The starting design was an antibody Fv modelled against a nucleotidyltransferase domain-containing protein from Duncaniella, lying across a mostly helical face of it. Every structure and outcome here was predicted by computer, and none has been tested in the lab.

Target sequence, possibly a single domain of the protein: MDTINVINLIIREASRLLPKGAKVILFGSRARGTAQENSDWDILILLNKEKRTVEDLDDYGFPFRQLGWDINQEINPIVSTFRDMASGKHSNPLYYNIANEGITIWG

Starting design: VH: QVQLQESGAEVMKPGASVKISCKATGYTFTRRFMEWVKQRPGHGLEWIGEIYPKNGRTYYNEKFKGKATFTADTSSNTAYMQLSSLTSEDSAVYYCARLTLTESYWGQGTTLTVSS VL: DIELTQSPATLSVTPGDSVSLSCRASQSVNEILHWYQQKSHESPRLLIKYATELQSGIPSRFSGSGSGTDFTLSINSVETEDFGMYFCQQIMNQLVTFGGGTKLEIK

Predicted structure:
């Protein structure tokens, strides 16, 4: 499946599922432009709330993993909050990498 | 096996309301959108909208806003569509469907006849 | 909104004929276009996904082609069970859109 089609399908899923104020950021090799055909799709989903819950993983993360299964792609969603990213971007290697290479694709 | 079982045919008078049900089996009801589709003779298929049963989030085709209302009962794995202020233009077969990018599952259709 | 225009509205053929059905989109849907068959008194059935991929269990006489805005469903050597309605569908944005349909009928 073409790269543009996968991104558009992620954006569509975000539009259907994510609450107002959320954001989706593409990161990893797909964001760096170093991806190969079988590379994963790494996405960060940022919620506008104080604290992420286990239900947020099921409501807002799992549907993107399920999208990946449906289209035979490996989509790896990470669910977090704007607050957690802001507080951890200098000490958390994940957030540091996203700050340097992430591409906002929705929100 | 994914199965979508709709409620039976309805005959209604103009101005009334009707509620069509769709019972889902064979998959995790809360984790997939349920789609609703209208089919009138000679008019093809019209997408009405969808509901995400876990949190009740809905998205309606603008053409059907104010006409259709979706709900879902996660304890009975049943989705509902209510049609209000019925007119003869609402006479159609109504499908519930689970339309993924790679698969489609359809109810058997509910025939609605609105006549004076 | 994306509109799908199918042509012809009706196609009258004899079994054994080969036919092509057209679907045109008002704007690009890339390859995210599906084809459905609906026989009389039945629910629609998925035939082709992503413009070209034959759904499991569908006979190889069916094929799809196209991308962007112009799409074709082809039936090589029509059989008597093929008569019915054919619809194209796009799901590129939040709105799901079906074409108006082509009726394939016996001459």
């Amino acid at each position: 499946m073409d790269t543009i089609n996968v991104i558009n399908l992620i954006i569509r899923e975000a539009s259907r599922l994510l609450p107002k104020g959320a954001k989706v950021i593409l990161f990893g090799s797909r964001a760096r432009g170093t991806a190969q055909e079988n590379s994963d799709w790494d996405i960060l989903i940022l919620l506008n709330k104080e604290k992420r819950t286990v239900e947020d993983l099921d409501d807002y993360g799992f549907p993107f993993r399920q999208l990946g299964w449906d289209i035979n792609q490996e989509i790896n969603p990470i669910v977090s909050t704007f607050r957690d990213m802001a507080s951890g971007k200098h000490s958390n290697p994940l957030y540091y990498n996203i700050a340097n290479e992430g591409i906002t694709i929705w929100g | 096996q994914v199965q979508l079982q709709e409620s039976g045919a309805e005959v209604m008078k103009p101005g009334a309301s009707v509620k069509i049900s769709c019972k889902a089996t064979g998959y995790t009801f809360t984790r997939r959108f349920m789609e609703w589709v209208k089919q009138r003779p000679g008019h093809g298929l019209e997408w009405i909208g969808e509901i995400y049963p876990k949190n009740g989030r809905t998205y309606y085709n603008e053409k059907f806003k104010g006409k259709a209302t979706f709900t879902a009962d996660t304890s009975s794995n049943t989705a509902y569509m209510q049609l209000s202020s019925l007119t003869s233009e609402d006479s159609a077969v109504y499908y519930c469907a689970r339309l993924t990018l790679t698969e489609s599952y359809w109810g058997q259709g509910t025939t609605l006849t609105v006549s004076s | 909104d994306i509109e799908l225009t199918q042509s012809p509205a009706t196609l009258s053929v004899t079994p054994g004929d080969s036919v092509s059905l057209s679907c045109r989109a008002s704007q690009s849907v890339n390859e995210i276009l599906h084809w459905y068959q609906q026989k009389s008194h039945e629910s629609p059935r998925l035939l082709i996904k992503y413009a070209t991929e034959l759904q499991s269990g569908i006979p190889s006489r069916f094929s799809g082609s196209g991308s962007g805005t112009d799409f074709t469903l082809s039936i090589n050597s029509v059989e008597t069970e093929d008569f019915g309605m054919y619809f194209c569908q796009q799901i590129m944005n939040q709105l799901v859109t079906f074409g108006g349909g082509t009726k394939l009928e016996i001459k």

Numbering runs sequentially along each chain. Antibody residues are marked heavy or light, and unmarked residues belong to the target.

The heavy chain supplied the charge pairing. Heavy Arg31, Arg32 and Lys54 faced an acidic stretch made of the target's Glu55, Asp58, Asp59 and Asp70, while heavy Glu35 and Glu50 formed salt bridges with its Arg16. Heavy Phe33, Tyr52 and Arg57 gathered around the target's Leu17. The light chain followed the target's first helix, from Met1 to Ser15.

The first mutant carried light I91T, in CDR-L3, and was predicted to be helpful. Both isoleucine and threonine hydrogen-bonded to the target's Arg12 through their backbone. Elsewhere, heavy Thr102 came against Asp70 and light Ile32 left Asn5. A smaller, polar side chain may be more comfortable near an arginine, though the contacts did not reveal a clear cause. This mutant became the parent sequence.

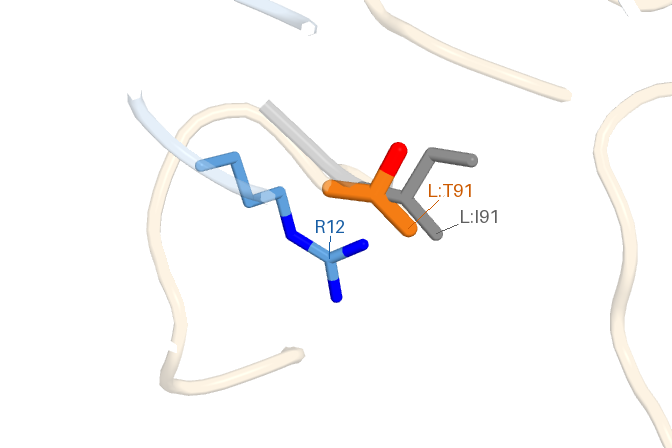
Light I91T beside the target's Arg12, with the old side chain in gray, the new one in orange and target residues in blue. In every panel, a dashed line is a polar contact in that particular model; some don't hold up in repeat predictions, and the text doesn't count them.

Light I32Y, in CDR-L1, was predicted to be very harmful. Isoleucine had rested against the target's Leu9. Tyrosine kept that contact, spread onto Asn5 and Asn8, and hydrogen-bonded to the backbone of Asn5. Touching more of the target did not pay, perhaps because the ring was too bulky to sit so close to the helix.

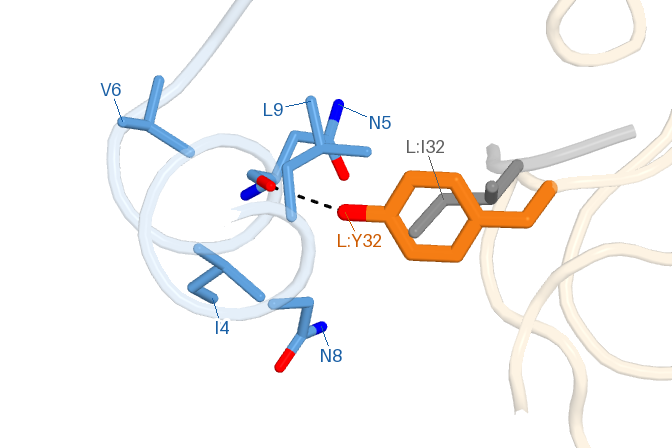
Light I32Y with the target's Ile4, Asn5, Val6, Asn8 and Leu9.

For light E53Y, in CDR-L2, the prediction was harmful. The glutamate had no lasting contact with the target, and tyrosine only grazed Met1. Light Glu31 gained a backbone hydrogen bond to Asn5, while heavy Leu101 lost Leu9. Giving up a soluble surface charge for a largely unburied ring may have been a poor trade.

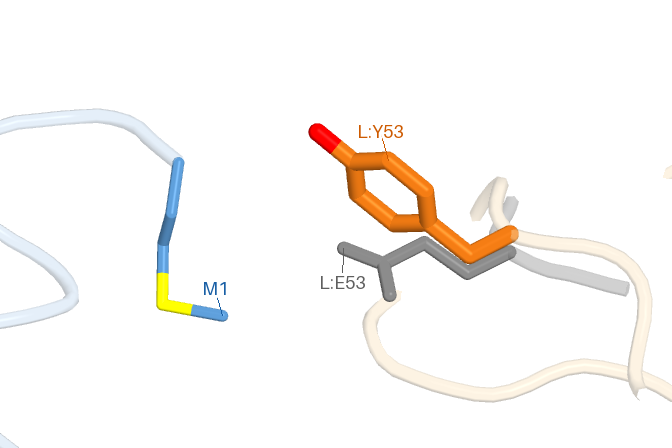
Light E53Y near the target's Met1.

The swap F33W in heavy CDR-H1 was predicted to be harmful. Tryptophan lay against the target's Arg16 and Leu17 just as phenylalanine had, but heavy Arg31 lost its backbone hydrogen bond to Gln66. The larger ring found no new partners and may have nudged its own loop out of place.

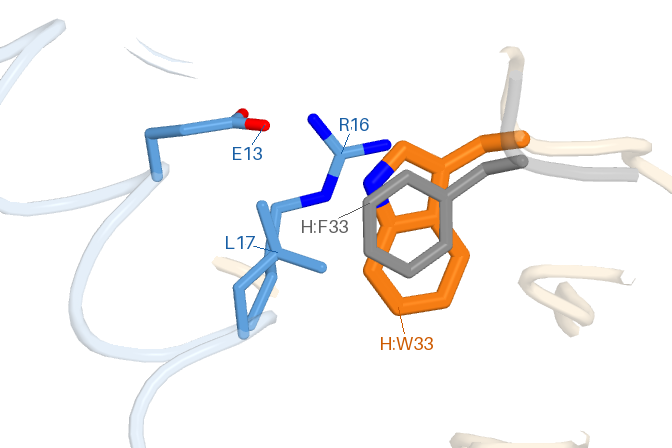
Heavy F33W with the target's Glu13, Arg16 and Leu17.

The next mutant combined heavy R57M, in CDR-H2, with light N93Q, in CDR-L3, and the pair was predicted to be harmful. Heavy Arg57 had hydrogen-bonded to the backbone of the target's Arg16 and Leu18, near the end of a helix. Methionine could not do this and kept only the contact with Leu17. Light Gln93 preserved the backbone bond to Arg12, and heavy Leu101 lost Leu9. Neither swap could be blamed individually.

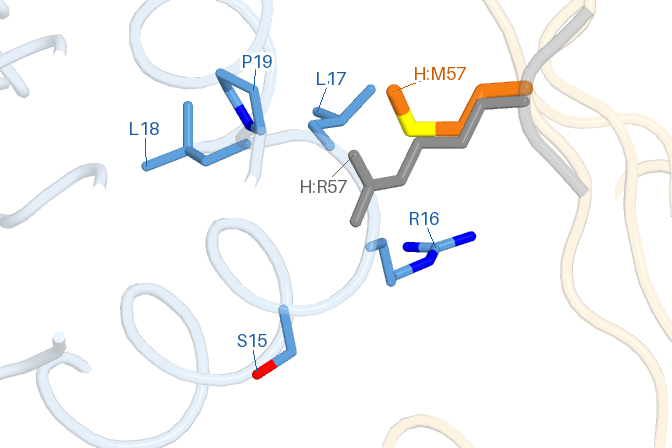
Heavy R57M with the target's Ser15 through Pro19.

Heavy K54V, in CDR-H2, was predicted to be strongly harmful. Lysine had formed salt bridges with the target's Glu55, Asp58 and Asp59, whereas the short, uncharged valine merely rested against Asp59. The pose shifted too: heavy Arg31 and Tyr52 found contacts at Asp59, but heavy Arg31 lost its bond to Gln66 and heavy Arg32 lost both Gln66 and Asp70. The positive charge probably anchored this side of the interface.

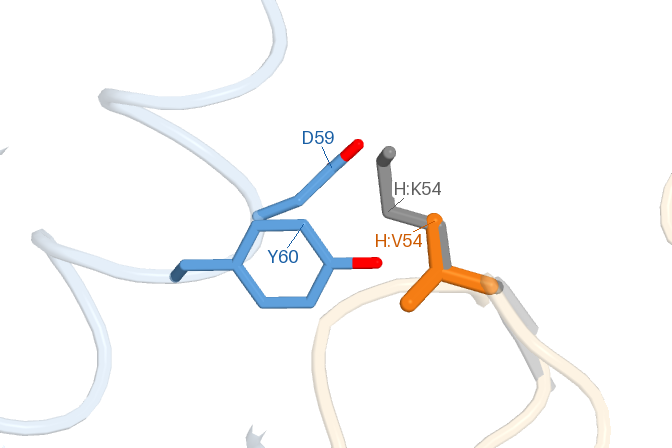
Heavy K54V with the target's Asp59 and Tyr60, the old binder overlaid on the new pose.

Light Q94R, in CDR-L3, was predicted to be harmless, with no real gain either. Glutamine had leaned on the target's Arg16. Arginine touched both Ser15 and Arg16 and hydrogen-bonded to their backbones. The cost of holding a long, positive side chain beside another arginine may have cancelled any benefit.

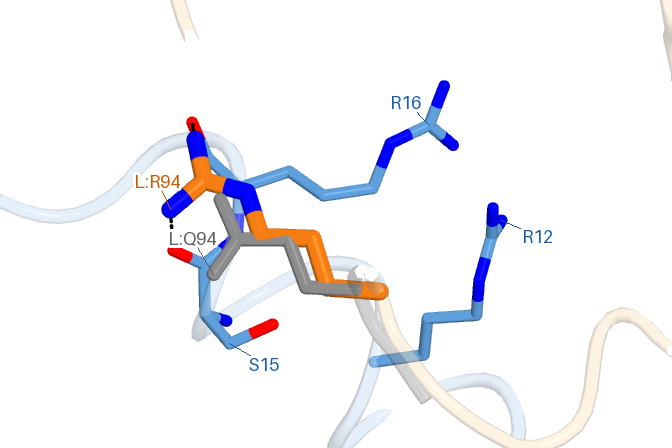
Light Q94R with the target's Arg12, Ser15 and Arg16.

With heavy R57Y, the prediction was severely harmful. Arginine had lain against the target's Leu17 and bonded to the backbone on either side. The mutant could not be placed on the target reliably, so its contacts could not be read. A rigid ring may fit poorly where a flexible chain had been, but that remained a guess.

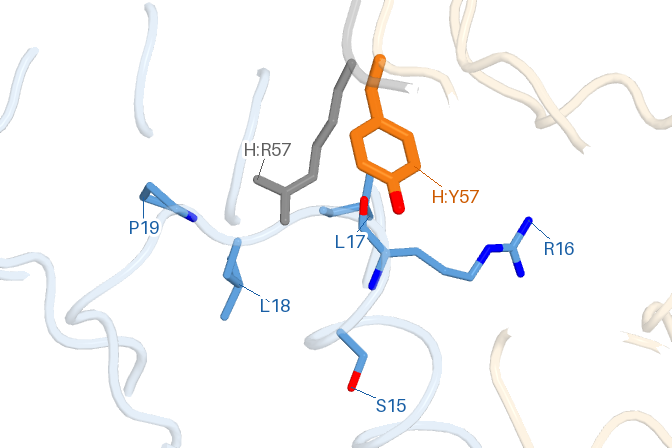
Heavy R57Y with the target's Ser15 through Pro19.

Two CDR-L3 swaps, light M92K and light Q94V, were together predicted to be helpful. Light Lys92 kept methionine's contact with the target's Asn8 and added a hydrogen bond to it through its own backbone. Light Val94 nestled against Ser15 as well as Arg16, and heavy Leu101 traded Leu9 for Asp70. The loop may have settled more neatly along the helix, though the credit could not be divided. Both swaps joined light I91T in the parent sequence.

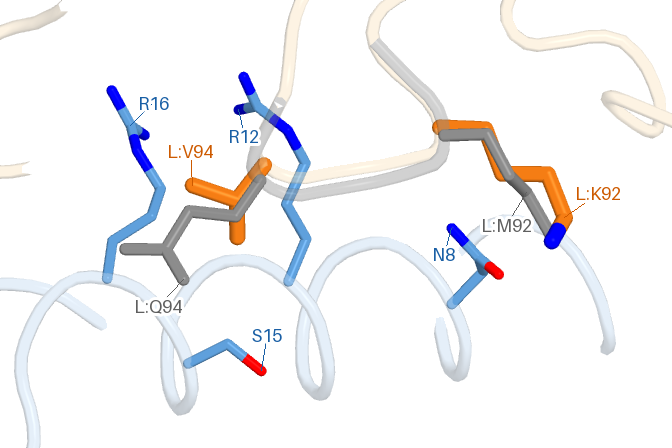
Light M92K and Q94V with the target's Asn8, Arg12, Ser15 and Arg16.

Heavy L101R, in CDR-H3, came out as harmless in the prediction. Leucine had touched the target's Leu67, Asp70 and Ile71. Arginine kept all of these and formed salt bridges with Glu13 and Asp70, but also brought its charge close to Arg16. Attraction and repulsion may have roughly balanced, and the parent sequence kept leucine.

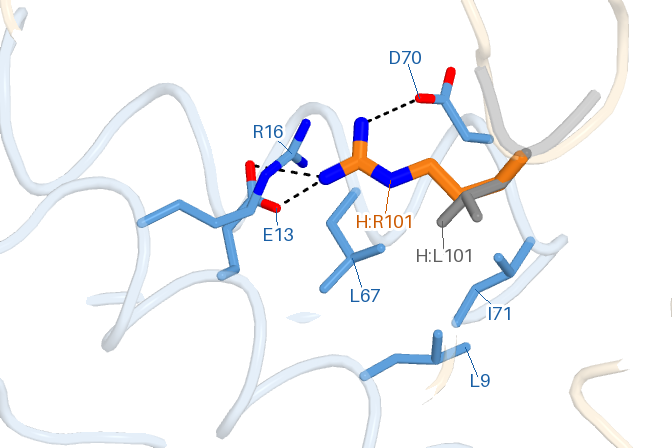
Heavy L101R with the target's Leu9, Glu13, Arg16, Leu67, Asp70 and Ile71.

Pairing heavy F33L with heavy L101I was predicted to be very harmful. Heavy Leu33 still met the target's Arg16 and Leu17, but heavy Ile101 lost Leu67 and Ile71, keeping only Asp70. Heavy Lys54 also lost its salt bridge to Asp58. Isoleucine branches close to the backbone and may have lacked the reach for the hydrophobic patch, although losing the aromatic ring could have mattered as much.

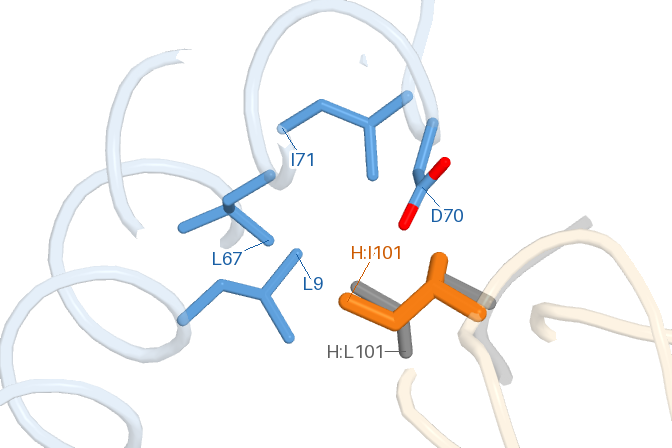
Heavy L101I with the target's Leu9, Leu67, Asp70 and Ile71.

A mutant with heavy R57S and light T91S was predicted to be harmless. Heavy Ser57 gave up arginine's hydrogen bonds and its contact with the target's Leu17, and only brushed Arg16. Light Ser91 kept the backbone bond to Arg12, and light Asn30 came against Ile4. Unless one swap masked the other, the arginine's bonds were dispensable, and the trouble with tyrosine there was more likely one of fit.

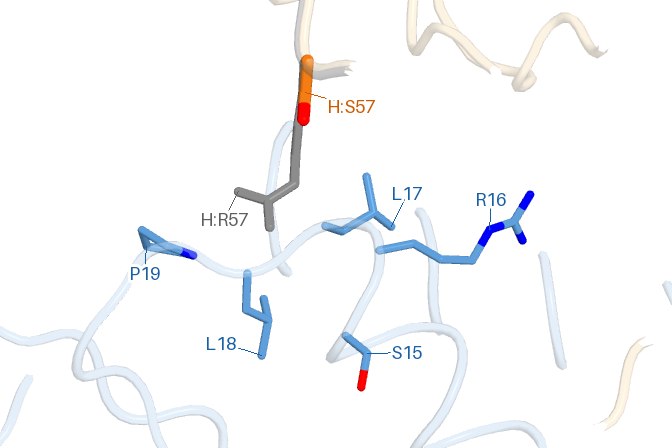
Heavy R57S with the target's Ser15 through Pro19.

Light N30F, in CDR-L1, was predicted to be harmless and no more. Asparagine had only skimmed the target's Ile4, Asn5 and Asn8, while phenylalanine settled against Ile4 and Asn8. This spot at the rim apparently had room for a ring but little to offer in return.

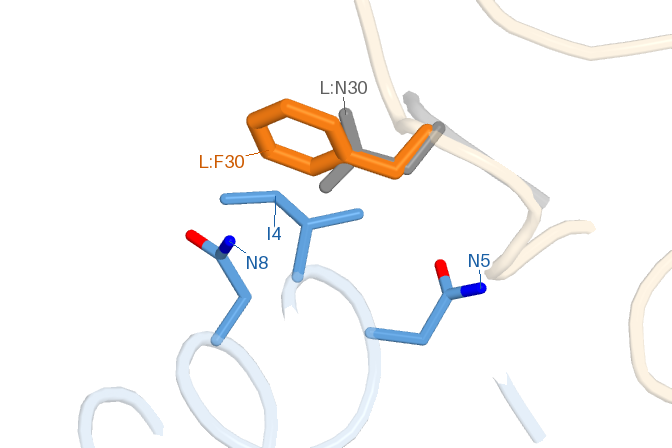
Light N30F with the target's Ile4, Asn5 and Asn8.

Light I32Y, tried on the current parent sequence, was predicted to be harmful. Tyrosine kept isoleucine's contacts with the target's Asn8 and Leu9 and added packing and hydrogen bonds at Asn5. Its neighbors were disturbed, however: light Tyr50 lost Leu9, heavy Leu101 moved from Asp70 to Leu9, and heavy Thr102 left Asp70. As before, the ring seemed too large for the space.

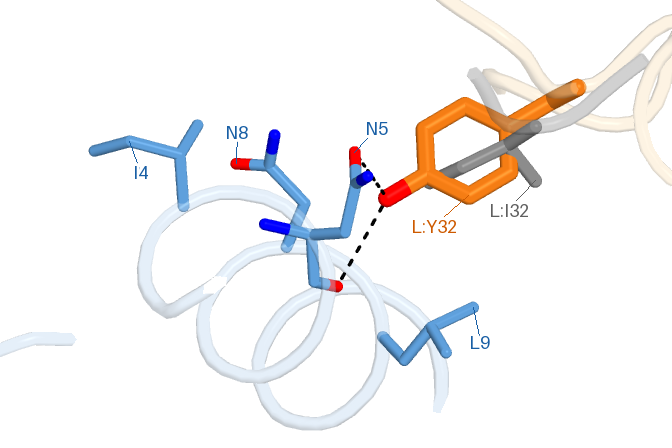
Light I32Y with the target's Ile4, Asn5, Asn8 and Leu9.

The prediction for light T91D was harmless. Aspartate kept the backbone hydrogen bond to the target's Arg12 and also pressed against that residue, while light Val94 gained a backbone bond to it. No salt bridge formed despite the opposite charges. Threonine, serine and aspartate all seemed acceptable here, suggesting that being small and polar was enough.

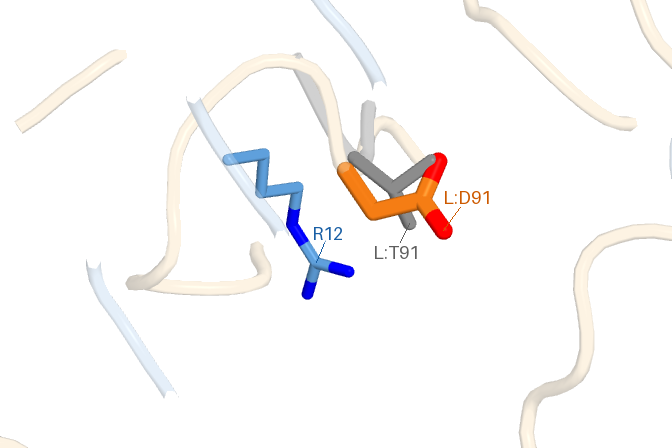
Light T91D beside the target's Arg12.

Light K92L was predicted to be harmless. Leucine stayed against the target's Asn8 but lost the backbone hydrogen bond seen with lysine. Neither that bond nor the positive charge appeared essential, so they were unlikely to be the whole reason for the earlier gain from light M92K and Q94V.

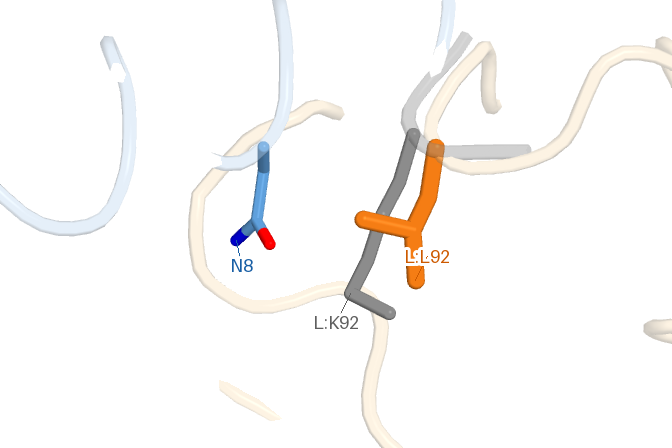
Light K92L beside the target's Asn8.

Heavy F33I together with light Y50W, in CDR-L2, was predicted to be harmful. Heavy Ile33 retained the contacts with the target's Arg16 and Leu17, and light Trp50 added Met1 to tyrosine's contact with Leu9. Heavy Leu101 shifted from Asp70 to Leu9. Either swap could have been responsible, though every mutant that replaced heavy Phe33 had fared worse, hinting that its flat ring suited the site.

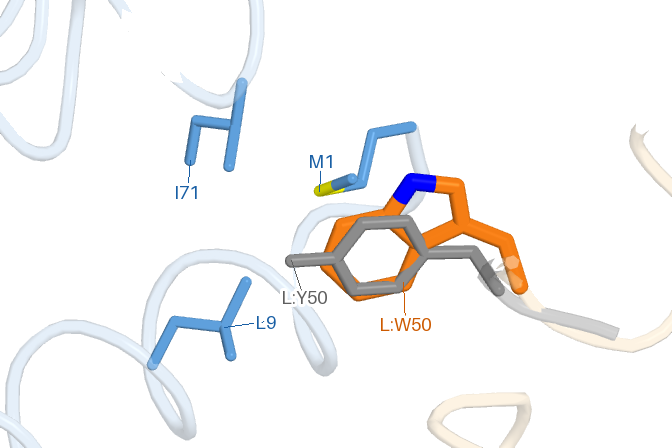
Light Y50W with the target's Met1, Leu9 and Ile71.

Combining heavy R57Y with heavy T102I, in CDR-H3, was predicted to be strongly harmful. Heavy Tyr57 touched the target's Leu17 and hydrogen-bonded to its Tyr60, but lost arginine's contacts with Arg16 and Leu18. Heavy Ile102 lay against Asp70 as threonine had, while heavy Leu101 lost Asp70 and heavy Arg31 lost its bond to Gln66. Tyrosine was the likelier cause, having also done badly alone.

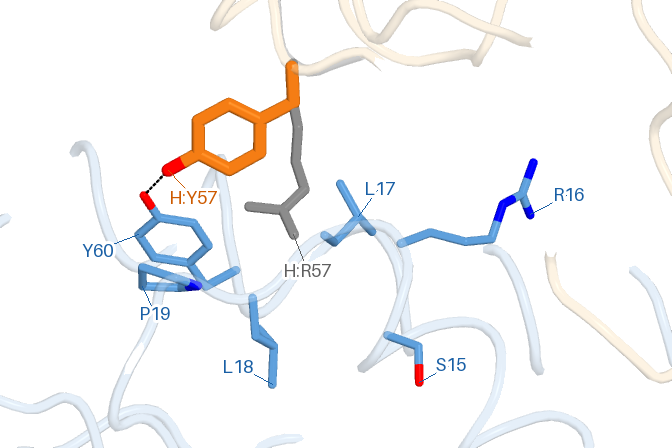
Heavy R57Y with the target's Ser15 through Pro19 and Tyr60.

The best design overall carried light I91T, M92K and Q94V, all in CDR-L3, with the heavy chain unchanged. It was predicted to be far better than the start, and its interface was modelled with confidence.

Final design: VH: QVQLQESGAEVMKPGASVKISCKATGYTFTRRFMEWVKQRPGHGLEWIGEIYPKNGRTYYNEKFKGKATFTADTSSNTAYMQLSSLTSEDSAVYYCARLTLTESYWGQGTTLTVSS VL: DIELTQSPATLSVTPGDSVSLSCRASQSVNEILHWYQQKSHESPRLLIKYATELQSGIPSRFSGSGSGTDFTLSINSVETEDFGMYFCQQTKNVLVTFGGGTKLEIK

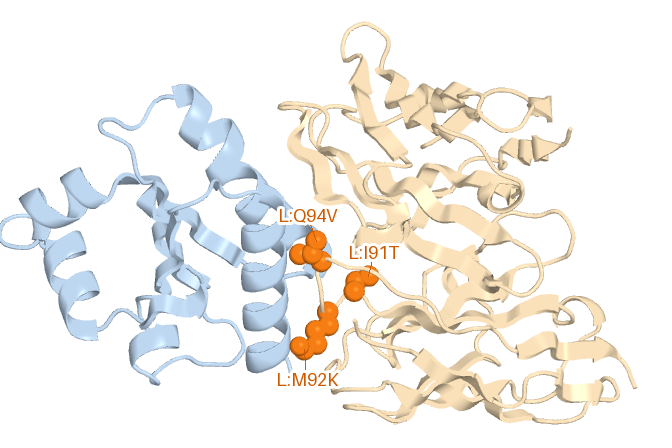
The final complex, with the target in pale blue, the binder in pale orange and the side chains that differ from the start as orange spheres.

Against this target, the predictions favor matching its charges. Heavy Lys54 had the clearest support, reaching into the target's Glu55, Asp58 and Asp59, with heavy Arg31 and Arg32 meeting Asp58 and Asp70 nearby. Heavy Glu35 and Glu50 paired with the target's Arg16, though they were never varied. The predictions also favor phenylalanine at heavy 33, against Arg16 and Leu17, and a side chain at heavy 101 that reaches Leu67 and Ile71, as leucine and arginine did.

Along the target's first helix, they favor compact residues: isoleucine at light 32 against Leu9, and a small polar side chain at light 91 while the loop's backbone holds Arg12. Light Lys92 and Val94 helped as a pair, though leucine also served at light 92. The swaps to avoid were valine at heavy 54, tyrosine at light 32, light 53 or heavy 57, and tryptophan at heavy 33. Extra contacts from a bigger side chain were not enough to improve a prediction, and the gains came from refining a loop that already lay against the target.